Mutations in a nanobody directed at MarR

The target was the multiple antibiotic resistance protein MarR: MKSTSDLFNEIIPLGRLIHMVNQKKDRLLNEYLSPLDITAAQFKVLCSIRCAACITPVELKKVLSVDLGALTRMLDRLVCKGWVERLPNPNDKRGVLVKLTTGGAAICEQCHQLVGQDLHQELTKNLTADEVATLEYLLKKVLP

The starting nanobody, numbered sequentially along its chain, was: EVQLVESGGGLVQAGGSLRLSCVASGITISTRVMAWYRQPPGNERDWVATIYKEKTFYADSVKGRFTVSRDNAKNTLYLQMNSLEPEDTATYYCWDHKSKIWGQGTLVTVSS

Predicted starting complex, target first:
């Protein structure tokens, strides 16, 4: 693990810095979510389904930018955990829709509260309130 | 063998308070994700509250009215329910997330 001093002495391209911060976020998410027997990857899938209410696996693949085979295996695991269910797609006889079960919505909400209490604090622990506000502003400027 | 035994349910008037207890054996609750769920008559079991270490989480419908806590020395989980409403009428269950064990449940009836 590099010290803070080592990071500031190293020239790191912006794209790599964003990647490294995202990796730290995902590591922290996995740590915080482990007591609930859910990974950061699974939580992200549940959140995406919740936001869409009901969605096809193809649309979900696009939202998550993942391999369809990996997504299918993930959805199978979430169904086995009782968090996701598949429904017939009224607009495509060969297709399905996925949605959260009542249990899936509950675990998603528990994860959201757990993440909200700790993740923000840990990610910003070395930043002042003004620096946090500036960082959020600048990141939003980059997204479009 | 993991056992969870709920108690403290009963009939209470709207606006009243009750404290539920869940005595655990076969596990040490201080290291566990423990939760309360409730099943209203004729409905699915709904999540109420969760405690893990010093952190507590609540469903929106009970936030500010219910408090989950535990006494590690007694290996007992509590749910303090204040400002009770008829909609809180349900069988309340204690849950250990790791073992997937439910208690037997304790009935809470809130009359208007």

All structures and binding effects described here were predicted by computation, and none was measured in a laboratory.

The first step combined V33G, Y52L and Y58T. Binder V33 had rested on MarR P35 and L36, Y52 on MarR P35, and the backbone of Y58 had hydrogen-bonded to MarR Q113. The trio appeared to hurt predicted binding badly. No reliable complex emerged, so the loss could not be traced to a contact, and the starting design remained the current lead.

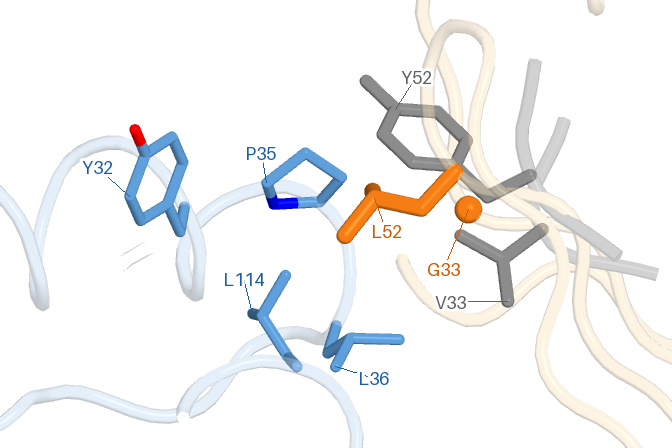
Y52L and V33G with MarR Y32, P35, L36 and L114, showing old side chains in gray, new ones in orange and target residues in blue. Dashes in these pictures mark polar contacts in a single prediction; the discussion ignores those that don't recur across predictions.

T31N and V33A changed a binder threonine with no lasting target contact and the valine on MarR P35 and L36. So edited, the nanobody was expected to bind more strongly, and it became the current lead. N31 stayed free, while A33 touched only MarR P35. Binder H97 traded its hydrogen bond to the MarR L36 backbone for one to Q110, binder K55 bonded to the MarR L114 backbone, and binder K100 formed a salt bridge with MarR D37. The smaller alanine may have let the loops settle differently, though neither mutation was tested alone.

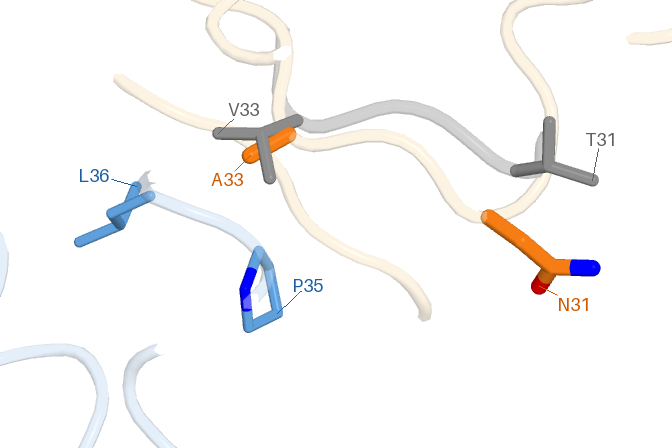
V33A and T31N with MarR P35 and L36.

F57N replaced a binder ring that lay against MarR Q113 and L114. The variant's modelled grip was far looser than the current lead's, with no dependable placement. A short polar amide probably could not cover this stretch of helix as a hydrophobic side chain did.

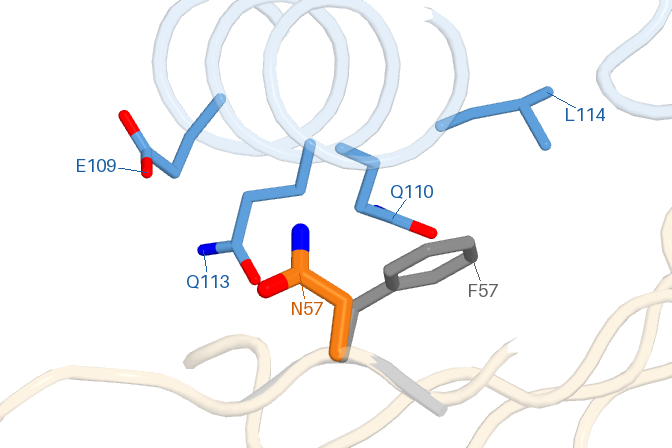
F57N, overlaid on the earlier pose, with MarR E109, Q110, Q113 and L114.

T50N, Y58Q and K100Y altered three polar partners of the target: T50 had bonded to MarR Q110, the Y58 backbone to MarR Q113, and K100 had paired with MarR D37. Together they greatly weakened predicted binding and left the complex uncertain. Tyrosine cannot supply lysine's charge, so the salt bridge was one plausible casualty.

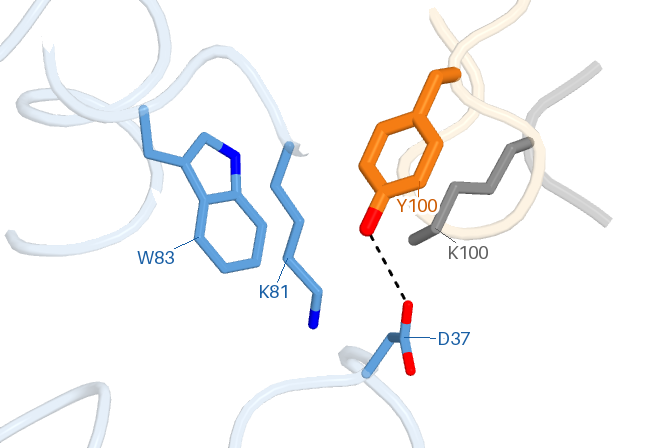
K100Y with MarR D37, K81 and W83.

A33I enlarged the binder alanine that sat on MarR P35. The mutation severely compromised computed affinity, and no convincing bound arrangement was found. The branched side chain was probably too bulky for a close approach to the proline.

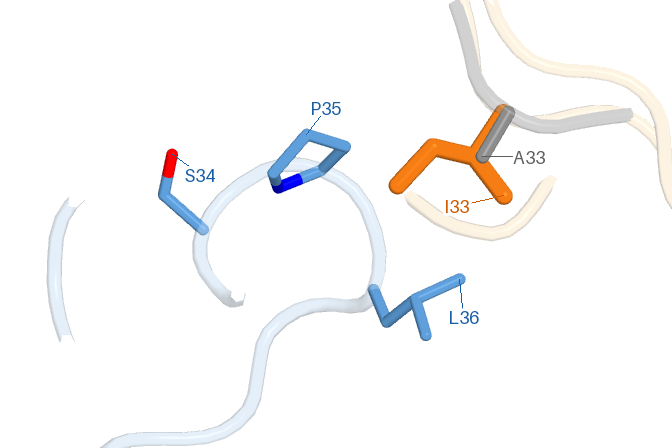
A33I, overlaid on the earlier pose, with MarR S34, P35 and L36.

The next step paired T50R, at the threonine bonded to MarR Q110, with Y52M, at the tyrosine on MarR P35. The pair seemed very harmful to predicted binding, and the nanobody could not be placed reliably. A long arginine may not have fitted where threonine did, although the methionine could also have contributed.

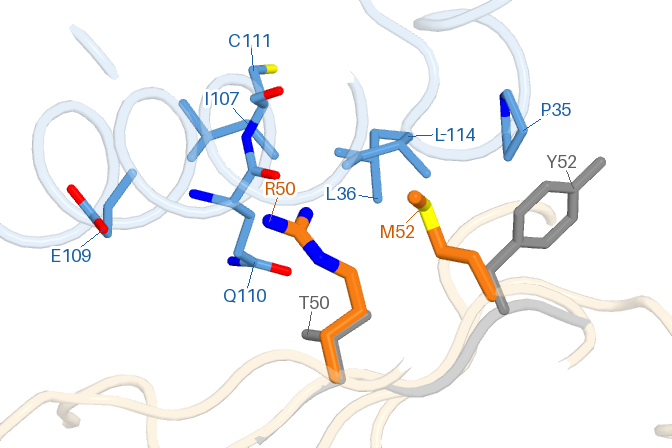
Y52M and T50R, overlaid on the earlier pose, with MarR P35, L36, Q110 and L114 among the residues drawn.

A33N and F57N put amides at the binder's contacts with MarR P35 and with MarR Q113 and L114, respectively. With both, the nanobody was expected to bind far less strongly. Its position was unresolved, and because F57N had already been damaging alone, little could be learned about A33N.

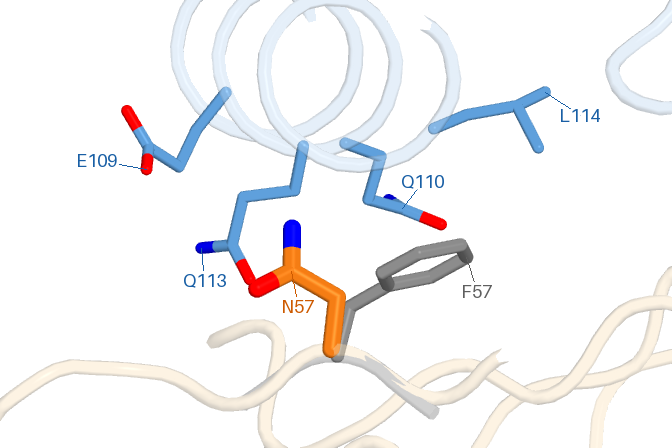
F57N of the double mutant, overlaid on the earlier pose, with MarR E109, Q110, Q113 and L114.

Y52F and F57Y removed a hydroxyl from the ring on MarR P35 and added one to the ring on MarR Q113 and L114. The predicted grip was much looser than before. No trustworthy complex was available to explain why such conservative changes cost so much.

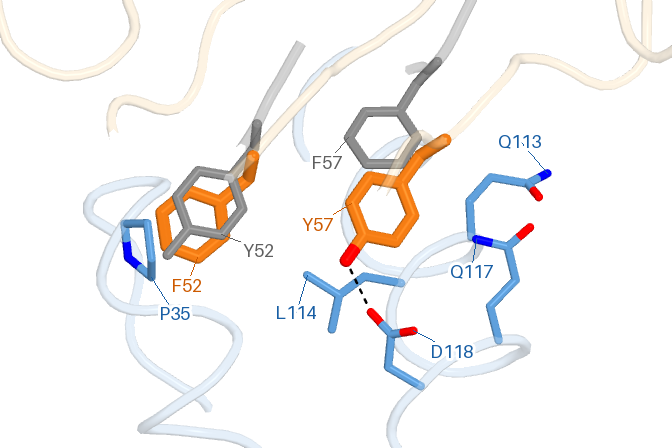
F57Y and Y52F with MarR P35, Q113, L114, Q117 and D118.

Y52F, F57I and H97S changed the same two rings and the histidine that touched MarR L36 and bonded to Q110. The set weakened modelled binding. F52 still met MarR P35, I57 lay against MarR Q110, Q113 and L114, S97 bonded to the MarR P35 backbone, and binder K55 gained packing on MarR L114. Serine made neither of the histidine's contacts, which may have outweighed the gains.

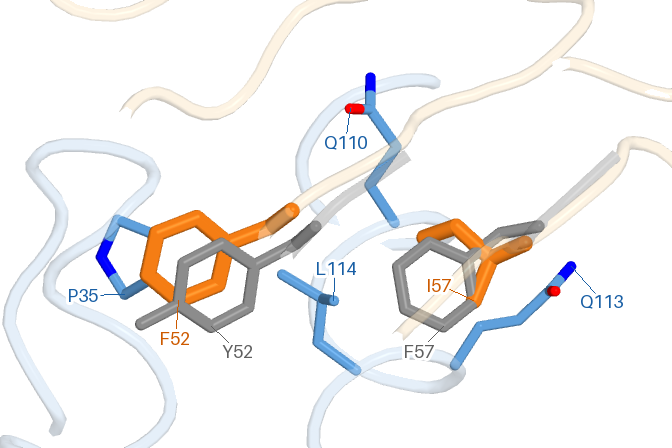
F57I and Y52F with MarR P35, Q110, Q113 and L114.

Y52F was then made alone, at the tyrosine resting on MarR P35. The mutation sharply reduced predicted affinity and gave no settled complex. The hydroxyl had no identified hydrogen bond to MarR, so the contacts did not explain this. The milder loss in the preceding step suggested that the effect depended on other binder residues.

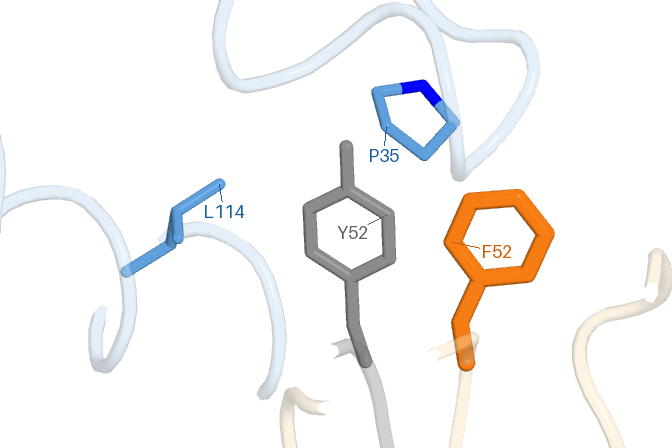
Y52F with MarR P35 and L114.

Y52A, F57M and Y58F changed three CDR2 aromatics, which had respectively touched MarR P35, covered its Q113 and L114, and made a backbone bond to its Q113. The combination appeared to help computed binding and became the current lead. A52 only grazed MarR P35 and L114, M57 reached MarR Q110 as well as Q113 and L114, and F58 kept the backbone bond. Binder K55 gained packing on MarR L114, although binder Y37 lost a hydrogen bond to MarR Q110 and binder D60 approached the like-charged MarR E109. Flexible methionine may have followed the helix better with the ring at 52 gone, but no mutation could be credited individually.

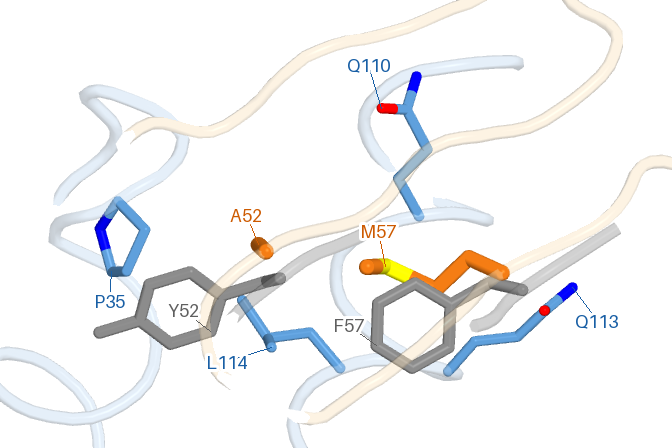
F57M and Y52A with MarR P35, Q110, Q113 and L114.

H97F replaced the CDR3 histidine that lay on MarR L36 and bonded to Q110. With this change the nanobody was predicted to bind more strongly, and it was carried forward as the current lead. F97 kept the leucine contact and gave up the hydrogen bond, while binder Y37 regained its own bond to MarR Q110. A nonpolar ring probably suited the leucine better, and the glutamine still had partners.

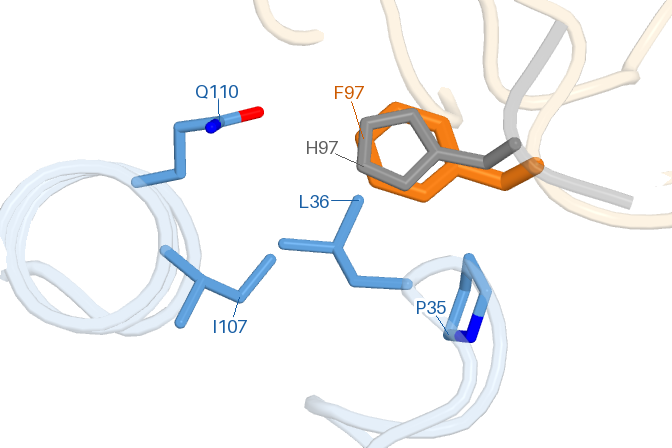
H97F with MarR P35, L36, I107 and Q110.

A33G and F97R altered the binder residues on MarR P35 and L36, respectively. The variant's computed hold was far looser. G33 scarcely reached the proline, and although R97 met MarR L36 and D37 and bonded to Q110, binder Y37 and E44 lost their bonds to MarR Q110 and T102. Reduced nonpolar packing and disturbed framework contacts may both have mattered.

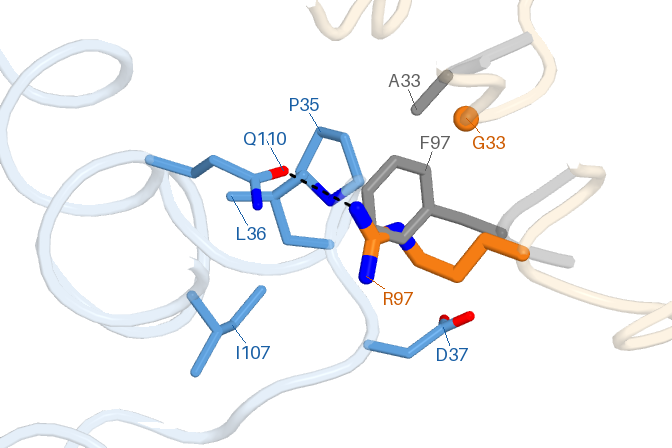
F97R and A33G with MarR P35, L36, D37, I107 and Q110.

A52G and F97L trimmed the alanine that grazed MarR L114 and the ring on MarR L36. They weakened predicted binding greatly, leaving no credible docking. Leucine may have covered its partner less fully, or glycine may have made CDR2 too flexible.

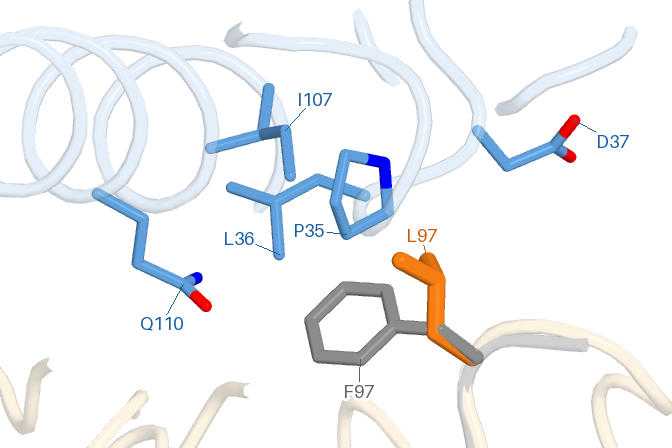
F97L, overlaid on the earlier pose, with MarR P35, L36, D37, I107 and Q110.

R32N and A33I changed a binder arginine without a persistent target contact and the alanine on MarR P35. The mutations heavily compromised modelled affinity. N32 stayed free, I33 touched MarR P35 and L36, and binder F97 additionally reached MarR I107. Added contact thus did not ensure a better design, and isoleucine at 33 again accompanied a large loss, perhaps through crowding.

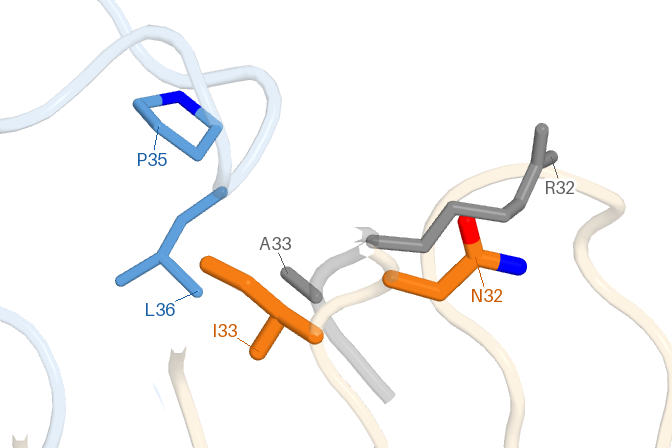
A33I and R32N with MarR P35 and L36.

T50K and M57H replaced the threonine bonded to MarR Q110 and the methionine spanning MarR Q110, Q113 and L114. They seemed to damage predicted binding severely, and no bound position was well supported. As with T50R, a long cation may have been hard to accommodate, while histidine made position 57 more polar.

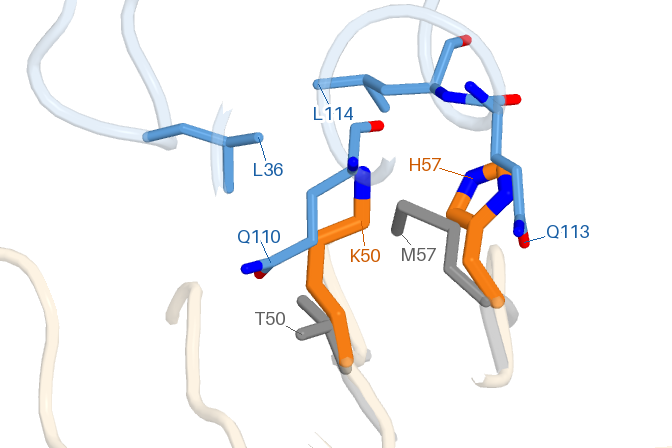
T50K and M57H, overlaid on the earlier pose, with MarR L36, Q110, Q113 and L114.

T56L, M57L and F58Y changed a binder threonine with no stable contact, the same methionine, and the residue whose backbone bonded to MarR Q113. Thus mutated, the nanobody was expected to bind about as strongly, and the current lead was retained. L56 stayed free, L57 met the same residues as methionine, and Y58 kept the backbone bond. Leucine was apparently an adequate hydrophobic substitute at 57.

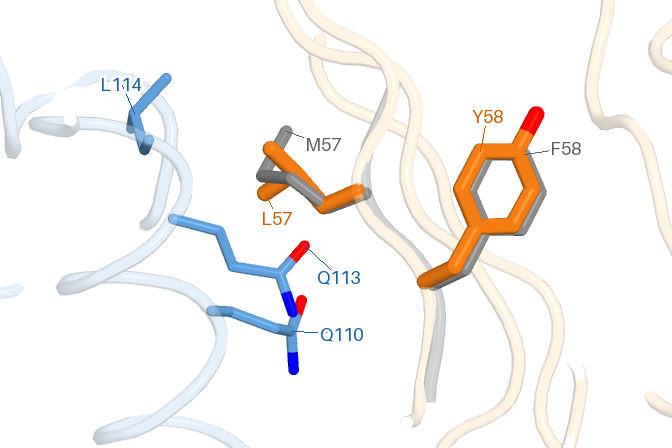
M57L and F58Y with MarR Q110, Q113 and L114.

K55H, F58Q and F97S came together. Binder K55 had lain against MarR L114, bonded to its backbone and paired with MarR D118; F58 had made the backbone bond to MarR Q113, and F97 had covered MarR L36. The predicted grip was far looser, with no reliable complex. Losing the lysine's charge and reach, or either ring, could have been responsible.

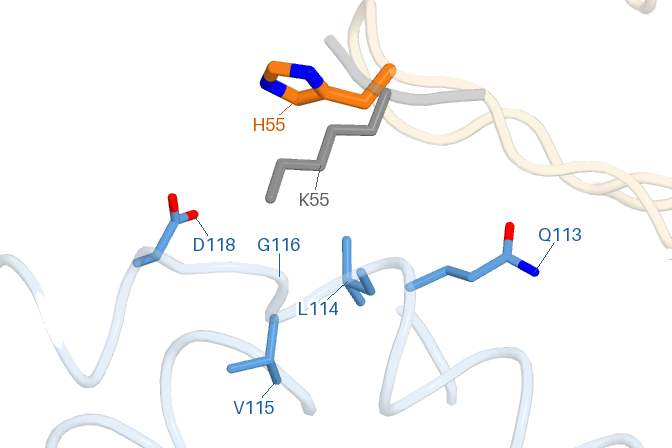
K55H, overlaid on the earlier pose, with MarR Q113, L114, V115, G116 and D118.

The best design overall carried T31N, V33A, Y52A, F57M, Y58F and H97F, had a confidently modelled interface, and was predicted to bind far better than the start: EVQLVESGGGLVQAGGSLRLSCVASGITISNRAMAWYRQPPGNERDWVATIAKEKTMFADSVKGRFTVSRDNAKNTLYLQMNSLEPEDTATYYCWDFKSKIWGQGTLVTVSS

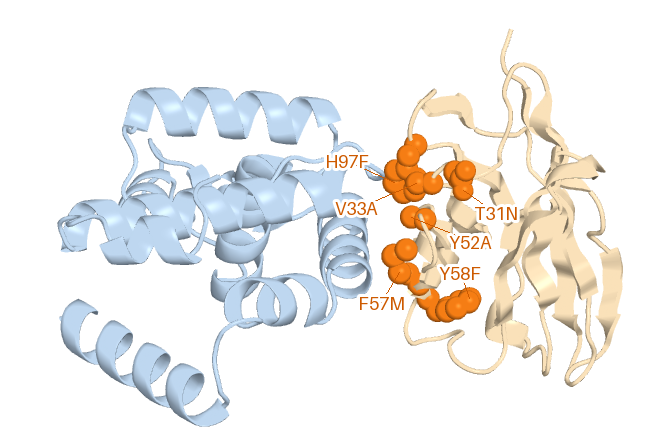
The final complex, with MarR in pale blue, the nanobody in pale orange and the mutated side chains as orange spheres.

The predictions favored a binder that bridged MarR's P35–D37 loop and its largely helical stretch from T102 to D118. Against the loop, they preferred a small alanine at binder position 33 on P35, phenylalanine at 97 on L36, and lysine at 100 opposite D37. Along the helical stretch, they favored a hydrophobic methionine or leucine at 57, in the company of alanine at 52, and a lysine at 55 reaching MarR L114 and D118. Binder T50 and Y37 bonded to MarR Q110, framework E44 bonded to MarR T102, and framework W47 covered MarR A106, E109 and Q110. Position 58 bonded through its backbone and accepted phenylalanine or tyrosine.

The clearest things to avoid, each tested alone, were isoleucine at 33, asparagine at 57 and phenylalanine at 52. Replacing T50, K55 or K100, placing glycine at 33 or 52, and putting serine, leucine or arginine at 97 were also disfavored, but only in combinations that left their separate effects uncertain.